Binder edits against a Peptostreptococcaceae DNA repair methyltransferase

The target was a methylated-DNA--protein-cysteine methyltransferase from Peptostreptococcaceae, a type of protein that repairs DNA by moving a methyl group from a damaged base onto one of its own cysteines.

Target sequence: MKKFYIYYFNDINRYVTIVDEDSYIISIEFDKINYNFNYEESEAICALKKELDKYFAGELKEFKTKYKLKNLTEFQMKVLKEVEKVKYGEHISYNDIAKAIGNPKSDRAVGNAVGKNPLPIIVPCHRIIRKDKKLGGYTGGTDIKIKLVEIEDILISN

The site lay mainly on a helix near the target's C-terminus and the loops on either side. It mixed aliphatic side chains with charged ones, many of them acidic. The binder was a 92-residue minibinder that faced this surface with four beta strands.

Starting binder sequence: MKFSLKSERLRIEGFKFGLTAAREGDDVILLIRVRNPKQDVMRMVRVSRPSEAYEAMERILREASEKAGLSEEIKEKLRVLFSELVSQVINS

Predicted complex (target, then binder):
């Protein structure tokens, strides 16, 4: 039912653990996590690995990976659905998301929800930049976010 | 934790360059990207002390320059700019 596999990505100097459930990717973690279910490089996990390799090489702008967002609150789901809409090389602010979900004063809570994204990279939370064009936080570490925004030519300042 | 980031993008002789220096607490993050129509070379490093920043900068500059086949003149221009960005984040 669930399967996981661990890779080391030199591009970000991280172990990455990918979880598949019924051929849908359900989790990407920037850490080495040994779960108590099947350790197996499923066809879905392998396909995502190949896409990530191309993405880090600057050769892929859109993921075909099938995924599901699971175990999220209603608020988190609303936030991540807005994140899903942001295309390669584009960016929006946390305030833009807050407005889009009908809670214009919720930018701090939006940031927390963005930071709890279970599927970083393919649900592109790195494309969410502060209104003042500062980078903002990233759960996997700011070095990963810097790499991702550079790959996509997203302009940031500080 | 305080965060500082300085970046520079420039074009020289058909190459596009991206230089980024960032500081997060005592950690320094450095990134260089070198592109032309045939190549997209990127190197990134994170060091845990500002005192390590210039040596790390020199390392990734050398690696990217060698991979991309940059002239010494271009490499030196990049070193000056990258050093300025590093200085801005470690002294801010």
């Amino acid at each position: 039912m669930k399967k996981f596999y661990i890779y080391y990505f030199n591009d970000i100097n991280r172990y990455v653990t990918i979880v598949d459930e019924d051929s849908y990717i359900i989790s990407i973690e920037f850490d080495k996590i040994n779960y108590n279910f099947n350790y197996e490089e499923s066809e879905a996990i392998c396909a995502l690995k190949k896409e990530l390799d191309k993405y880090f090489a600057g050769e892929l702008k859109e993921f075909k990976t099938k995924y599901k967002l699971k175990n999220l609150t209603e608020f988190q789901m609303k936030v991540l659905k807005e994140v899903e809409k942001v295309k390669y090389g584009e960016h929006i602010s946390y305030n833009d998301i807050a407005k889009a979900i009908g809670n214009p004063k919720s930018d701090r809570a939006v940031g927390n929800a963005v930071g709890k994204n279970p599927l970083p990279i393919i649900v592109p939370c790195h494309r969410i930049i502060r209104k003042d064009k500062k980078l903002g936080g990233y759960t996997g570490g700011t070095d990963i976010k810097i790499k991702l925004v550079e790959i996509e030519d997203i302009l940031i300042s500080n | 934790m305080k965060f500082s980031l300085k970046s520079e993008r420039l074009r020289i002789e058909g190459f596009k360059f991206g230089l980024t220096a960032a500081r997060e607490g005592d950690d320094v993050i450095l990134l260089i990207r070198v592109r032309n129509p045939k190549q997209d070379v990127m190197r990134m490093v994170r060091v845990s002390r500002p005192s390590e920043a210039y040596e790390a900068m020199e390392r990734i500059l050398r690696e990217a320059s060698e991979k991309a086949g940059l002239s010494e003149e271009i490499k030196e221009k990049l070193r000056v700019l990258f050093s300025e960005l590093v200085s801005q984040v470690i002294n801010s």

On the target, the helix presented T142, D143, I146, K147, E150 and I151, with L135 in the loop before it and D153 through N158 in the tail after it. All structures and effects described here came from computational prediction of the interface, and none was measured. Each trial made an edit to the binder and was compared with the best design so far.

1. With A22F, on strand 2, the binder was predicted to bind more weakly than the starting design. The alanine had only grazed target I146, whereas the phenylalanine lay against target L135, T142 and I146. Its neighbours paid for this: binder F3 lost its packing with L135, and binder L5 and L31 lost theirs with I146. The ring probably displaced side chains that already covered this hydrophobic patch well, and the edit was dropped.

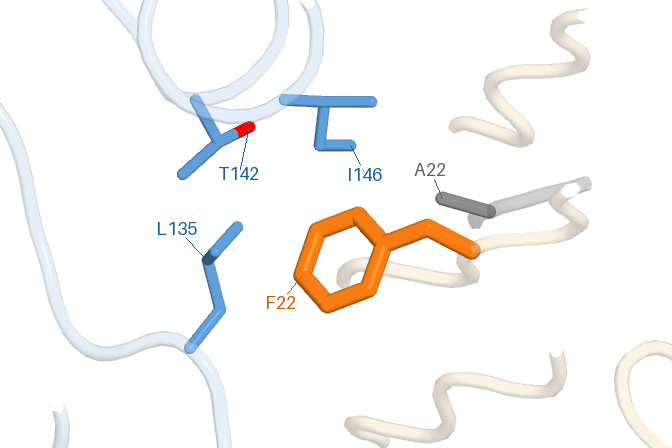
A22F with target L135, T142 and I146, showing the old side chain in gray, the new one in orange and the target residues in blue. In every panel, a dashed line is a polar contact in that particular model; the description keeps to bonds found in a majority of the models.

2. L31R, on strand 3, made predicted affinity fall sharply. The leucine had rested against target I146, K147 and E150, and the arginine variant could not be placed reliably. Lysine and glutamate are charged only at their tips, so a leucine can pack along their hydrocarbon stems. Arginine might seem a natural partner for E150, but it was probably too long and polar for this space, and it could also have repelled K147.

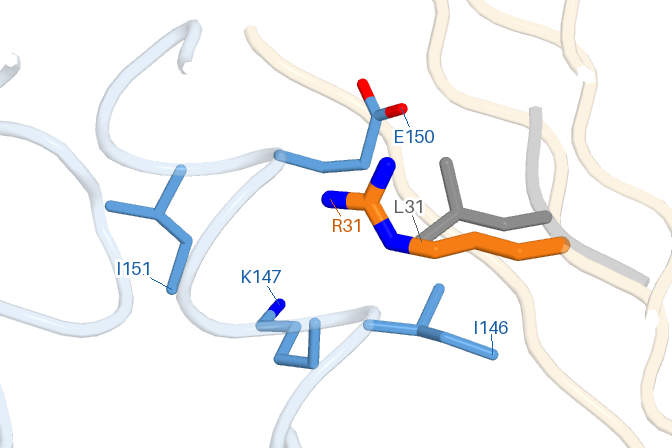
L31R beside target I146, K147, E150 and I151.

3. Predicted affinity fell with I29W, also on strand 3. The isoleucine had sat against D143 and I146 on the target helix. The position of the tryptophan variant was uncertain, so its contacts could not be read. One plausible explanation is that a broad, rigid indole did not fit where a compact branched side chain had let sheet and helix lie close together.

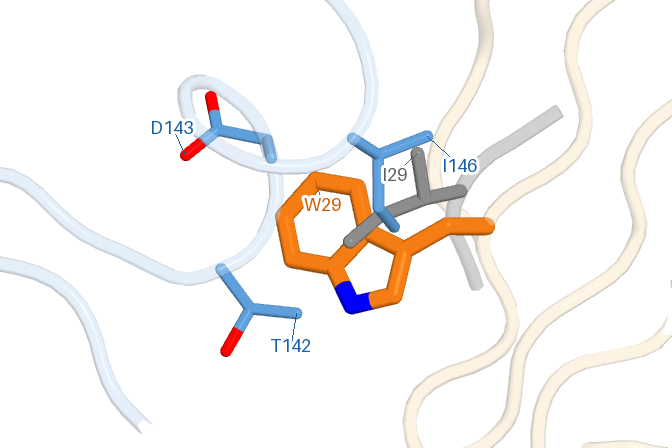
I29W with target T142, D143 and I146.

4. F17V, on strand 2, was predicted to bind more tightly. Neither the phenylalanine nor the valine made a consistent contact with the target, so the contacts did not explain the gain. Valine is well suited to beta strands and may have helped the sheet hold its shape, though that is only an inference. F17V was carried forward into the best design so far.

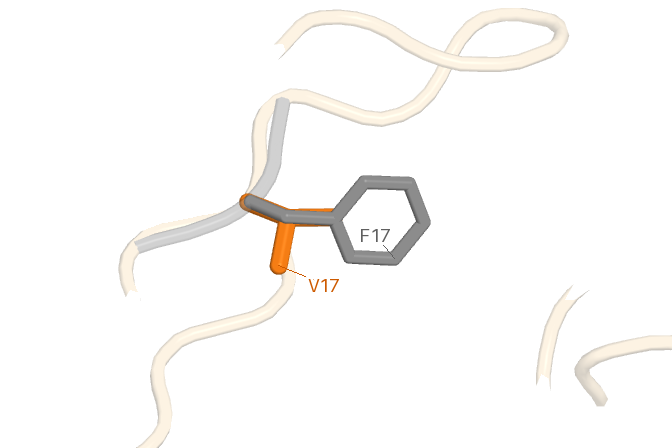
F17V, with no target residue near enough to be drawn.

5. The F3Y variant, edited on strand 1, was predicted to bind more weakly. The phenylalanine had packed against target L135 and T142, while the tyrosine kept only a glancing contact with L135. The two side chains differ by a hydroxyl, which needs room and either water or a hydrogen-bond partner. This spot apparently accommodated the plain ring better, and F3 stayed.

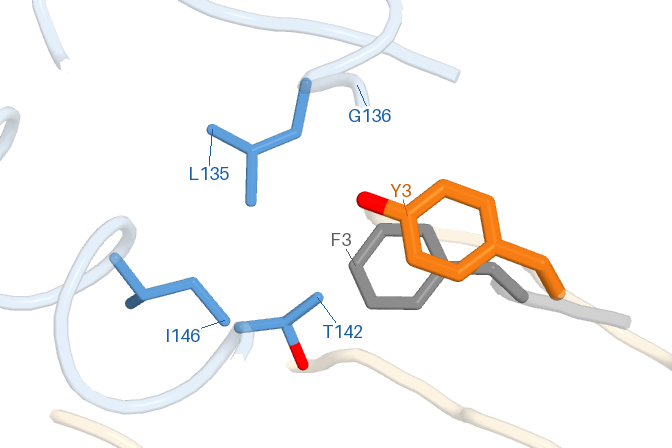
F3Y near target L135, G136, T142 and I146.

6. L5S, further along strand 1, brought a large fall in predicted affinity. The leucine had contacted both I146 on the target helix and I156 in the target's tail, and no dependable arrangement emerged for the serine variant. A short polar side chain would be unlikely to span those hydrophobic residues, which suggests that the leucine's nonpolar bulk helped to seat the binder.

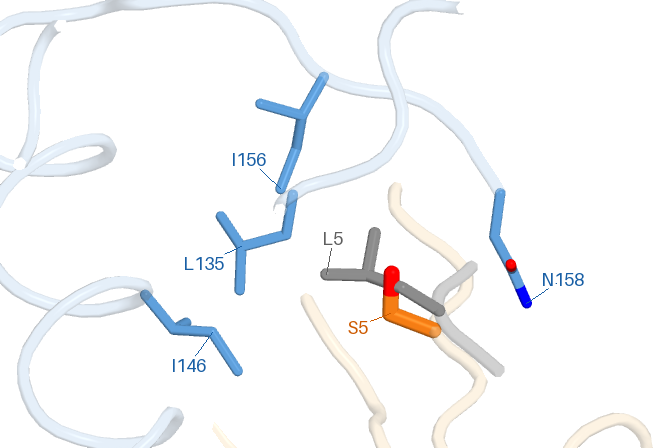
L5S with target L135, I146, I156 and N158.

7. With M42K, on strand 4, the design was predicted to bind much more weakly. The methionine had lain across target K147, E150 and I151, but the lysine variant had no trustworthy placement. Lysine is also long and unbranched, yet it ends in a charge that is costly to bury. Any attraction to E150 was probably outweighed by putting that charge next to I151 and K147.

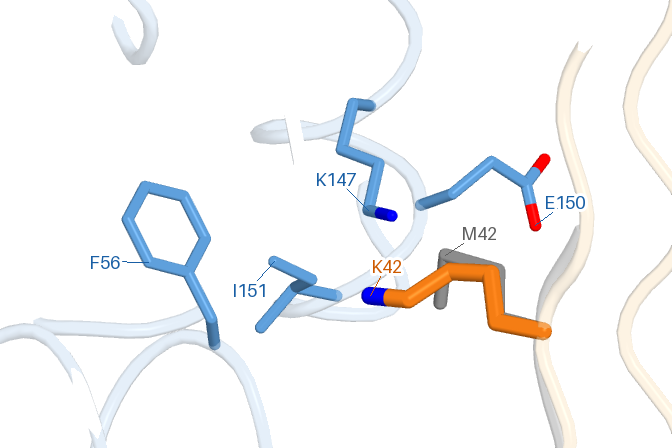
M42K laid onto the earlier design's pose, with target F56, K147, E150 and I151.

8. Predicted affinity fell steeply with R35M, on strand 3. The arginine had formed a salt bridge with target D153, and the methionine found no lasting contact. Binder R33 also lost its bridge to D153, and a new backbone hydrogen bond between binder L5 and target N158 did not compensate. The positive charge at position 35 seemed to hold the acidic tail where the neighbouring arginine could reach it too.

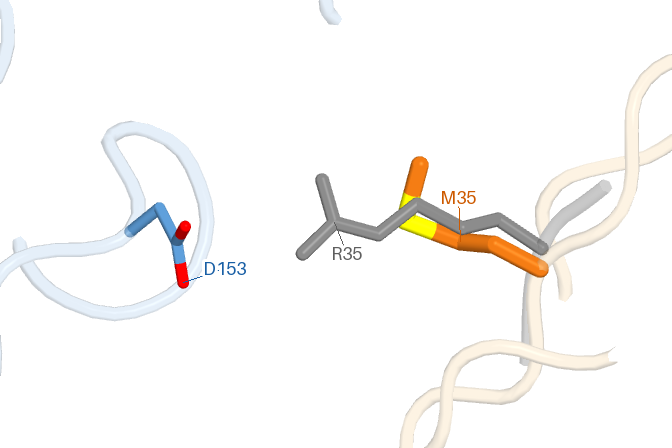
R35M beside target D153.

9. L31Y was predicted to bind far more weakly. The leucine's packing against target I146, K147 and E150 gave way to a complex too uncertain to interpret. Tyrosine is uncharged, so the charge introduced in trial 2 could not be the whole problem at this position. Its larger size, flat ring or hydroxyl may have been a poor match for the helix surface.

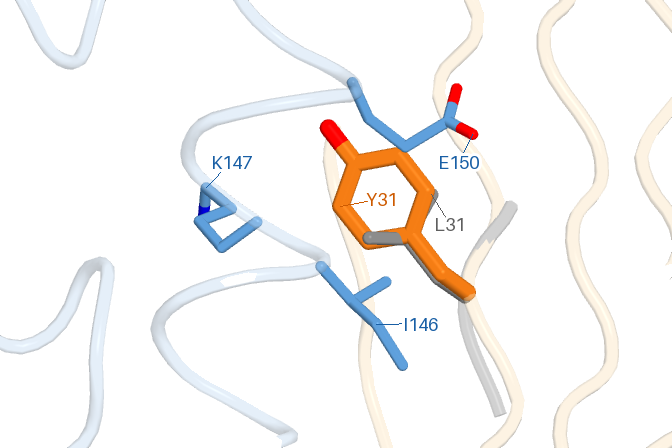
L31Y with target I146, K147 and E150.

10. For L31E, predicted affinity fell by a wide margin. This variant also lacked a reliable position on the target. A glutamate could in principle have paired with target K147, but it would also have sat by the acidic E150 and the hydrophobic I146, both of which the leucine had touched. Charges of either sign had now fared badly here, consistent with a need for close nonpolar packing.

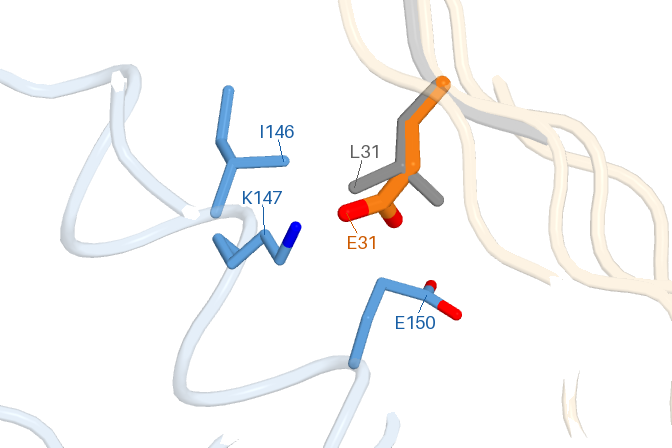
L31E superimposed on the earlier design's pose, with target I146, K147 and E150.

11. L31F gave a design predicted to bind much more weakly. The phenylalanine still packed against target K147 and E150, but it lacked the leucine's contact with I146, and binder M42 lost its contact with K147. Hydrophobicity alone was therefore not enough. The ring probably fitted less well than the branched leucine and disturbed the adjacent methionine, so L31 stayed.

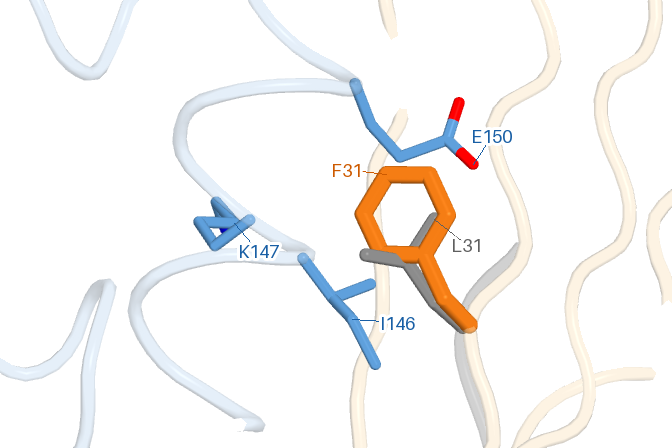
L31F next to target I146, K147 and E150.

12. Predicted affinity rose with G18S, on strand 2. The glycine had made no regular contact with the target, whereas the serine hydrogen-bonded to target E150. Binder R33 also gained a salt bridge to E150, although binder L31 lost its packing with target I146. The small hydroxyl may have helped orient the carboxylate toward the arginine while adding little bulk. G18S was kept, making F17V+G18S the best design so far.

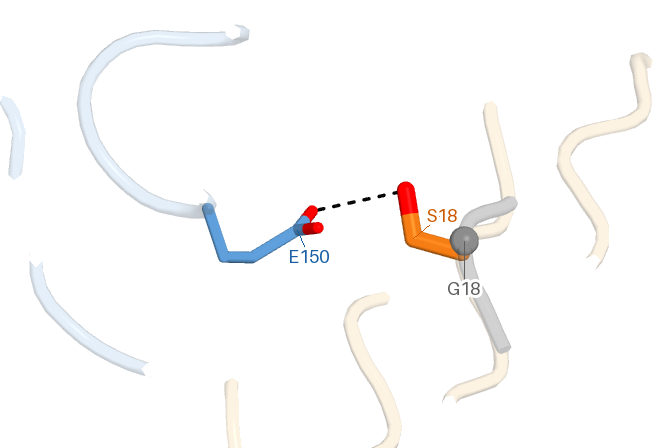
G18S beside target E150.

13. S65A, in the binder's first helix, left predicted affinity essentially unchanged. Neither residue engaged the target in any sustained way. Alanine generally favors a helix more than serine does, but any benefit to the fold did not show at the modelled interface. The edit was not carried forward.

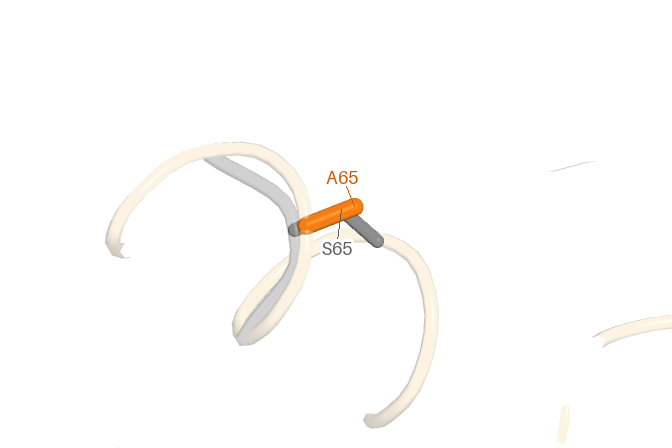
S65A, with no target residue within drawing range.

14. With M42W, predicted affinity fell sharply. The tryptophan touched the same target residues as the methionine: K147, E150 and I151. Elsewhere, binder L31 lost its packing with target K147 and binder R46 lost its packing with target D143, while binder R9 gained contact with target D153 and a hydrogen bond to the backbone of target I154. The bulky ring may have eased the sheet away from the helix, at a cost that the new contacts with the tail did not repay. M42 was retained.

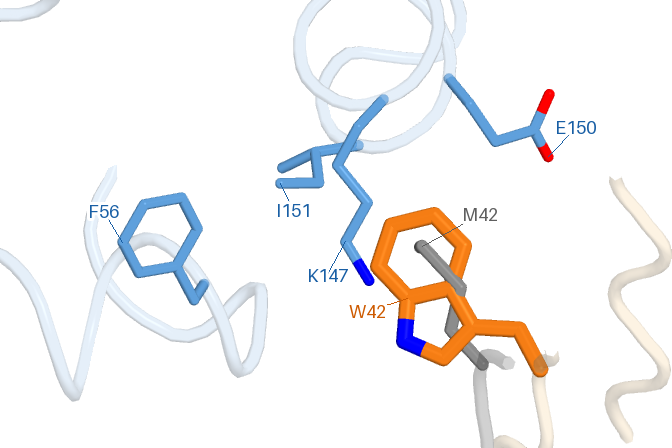
M42W with target F56, K147, E150 and I151.

15. The M1S variant, edited at the binder's N-terminus, was predicted to bind more tightly. This loop position had no persistent contact with the target as either methionine or serine, and the contacts offered no explanation for the change. The edit was kept, so the best design so far became M1S+F17V+G18S.

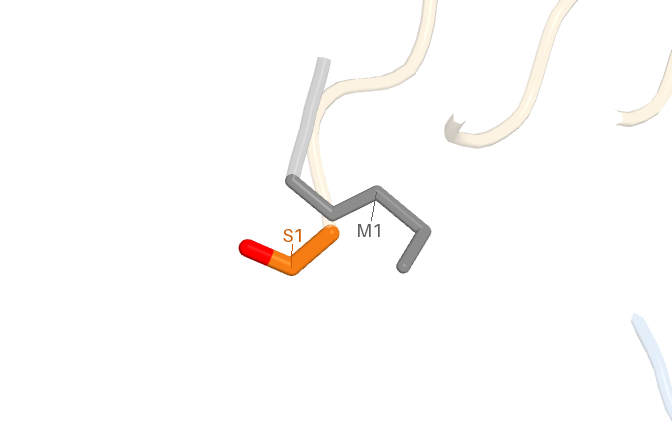
M1S, with no target residue close enough to appear.

16. E24R, on strand 2, was predicted to bind far more weakly. The glutamate had both hydrogen-bonded to target T142 and packed against it, while the arginine made only the hydrogen bond. Binder I29 gained contact with T142, but binder R46 lost its packing against target D143. The longer, positive side chain may have unsettled R46 at this end of the helix. Despite the site's many acidic residues, the prediction favored glutamate here, and E24 stayed.

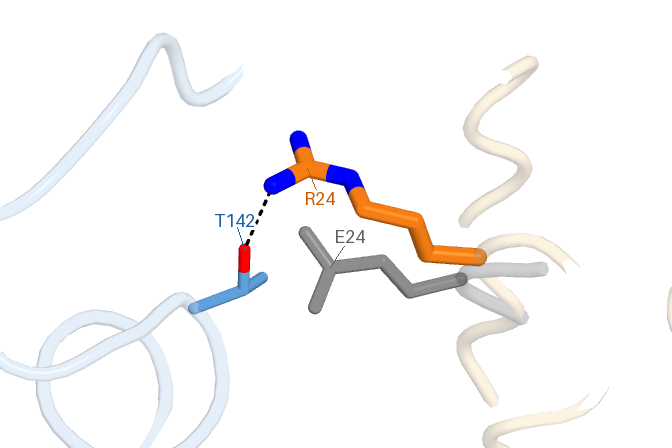
E24R beside target T142.

17. Predicted affinity held about level with K16R, on strand 2. The lysine had only brushed target D153, and the arginine formed a salt bridge with it. Binder R9, R33 and R35 already paired with that aspartate, so another positive partner probably had little to add. The edit was not kept.

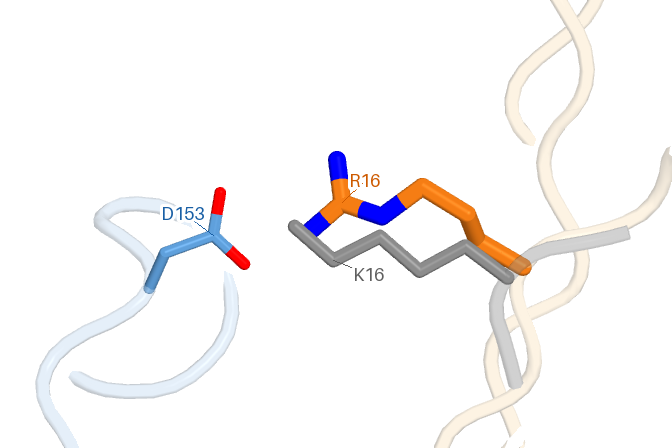
K16R next to target D153.

18. L31V produced a steep fall in predicted affinity. By this stage the leucine packed consistently only against target E150, and the valine made just marginal contact with I146 and E150. Binder R33 lost its salt bridge to E150, gaining packing and a backbone hydrogen bond with target I151, while binder R9 gained a hydrogen bond to the backbone of target I154. Valine was probably too short to fill the leucine's place and support the polar contacts around it. The edit was dropped.

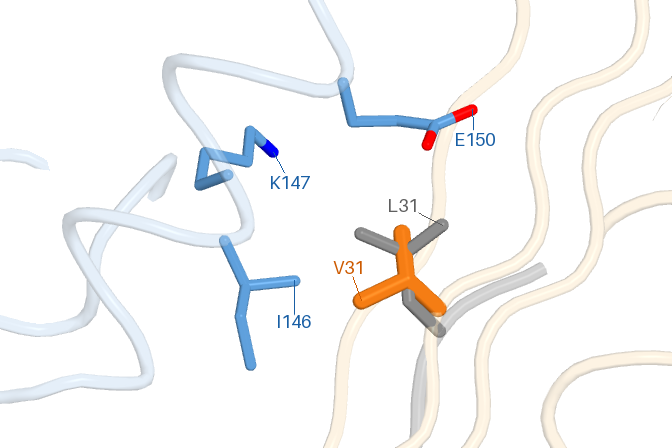
L31V with target I146, K147 and E150.

The best design overall was M1S+F17V+G18S. It was predicted to bind far more tightly than the starting design, and its interface was modelled with confidence.

Final binder sequence: SKFSLKSERLRIEGFKVSLTAAREGDDVILLIRVRNPKQDVMRMVRVSRPSEAYEAMERILREASEKAGLSEEIKEKLRVLFSELVSQVINS

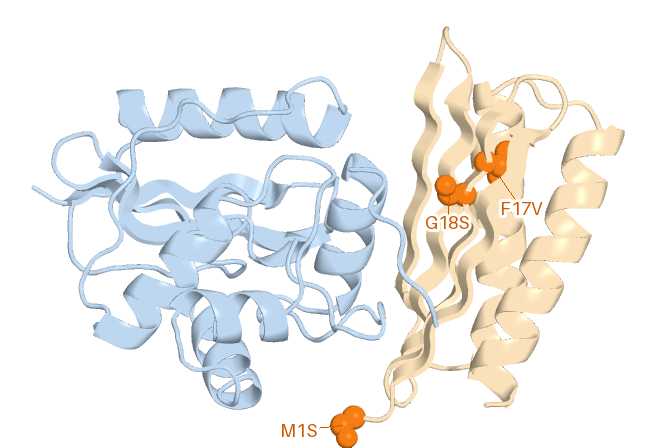
The whole final complex, with the target in pale blue, the binder in pale orange and the side chains of M1S+F17V+G18S as orange spheres.

Taken together, the predictions favored a closely fitted nonpolar surface over the target helix and its flanking residues. Binder F3 covered target L135 and T142, L5 spanned target I146 and I156, and I29 met target D143 and I146. Binder L31 rested on target E150, beside M42 on target K147, E150 and I151. The preferred side chains were a plain aromatic ring at position 3, medium aliphatics at 5 and 29, and a flexible, uncharged methionine at 42. At 31, leucine did far better than the smaller, aromatic and charged replacements tried.

Around that surface, the predictions favored specific polar partners: glutamate at binder position 24 for target T142, serine at 18 for target E150, and arginine at 35 for target D153. In the final model, binder R9 and R33 also bridged to target E150 and D153, binder M44 lay against target D143 and K147, and binder R46 paired with D143 despite sitting near target R14. Those positions were never edited, so their importance remained untested. Serine at binder position 1 and valine at 17 were favored without consistently touching the target.

The changes to avoid, by these predictions, were large rings at binder positions 22, 29, 31 and 42, polar or charged groups at the nonpolar positions, loss of the arginine at 35, and charge reversal at 24. A new contact was not enough on its own to raise predicted affinity. The one that helped came from a small side chain that paired with a target carboxylate alongside a neighbouring arginine.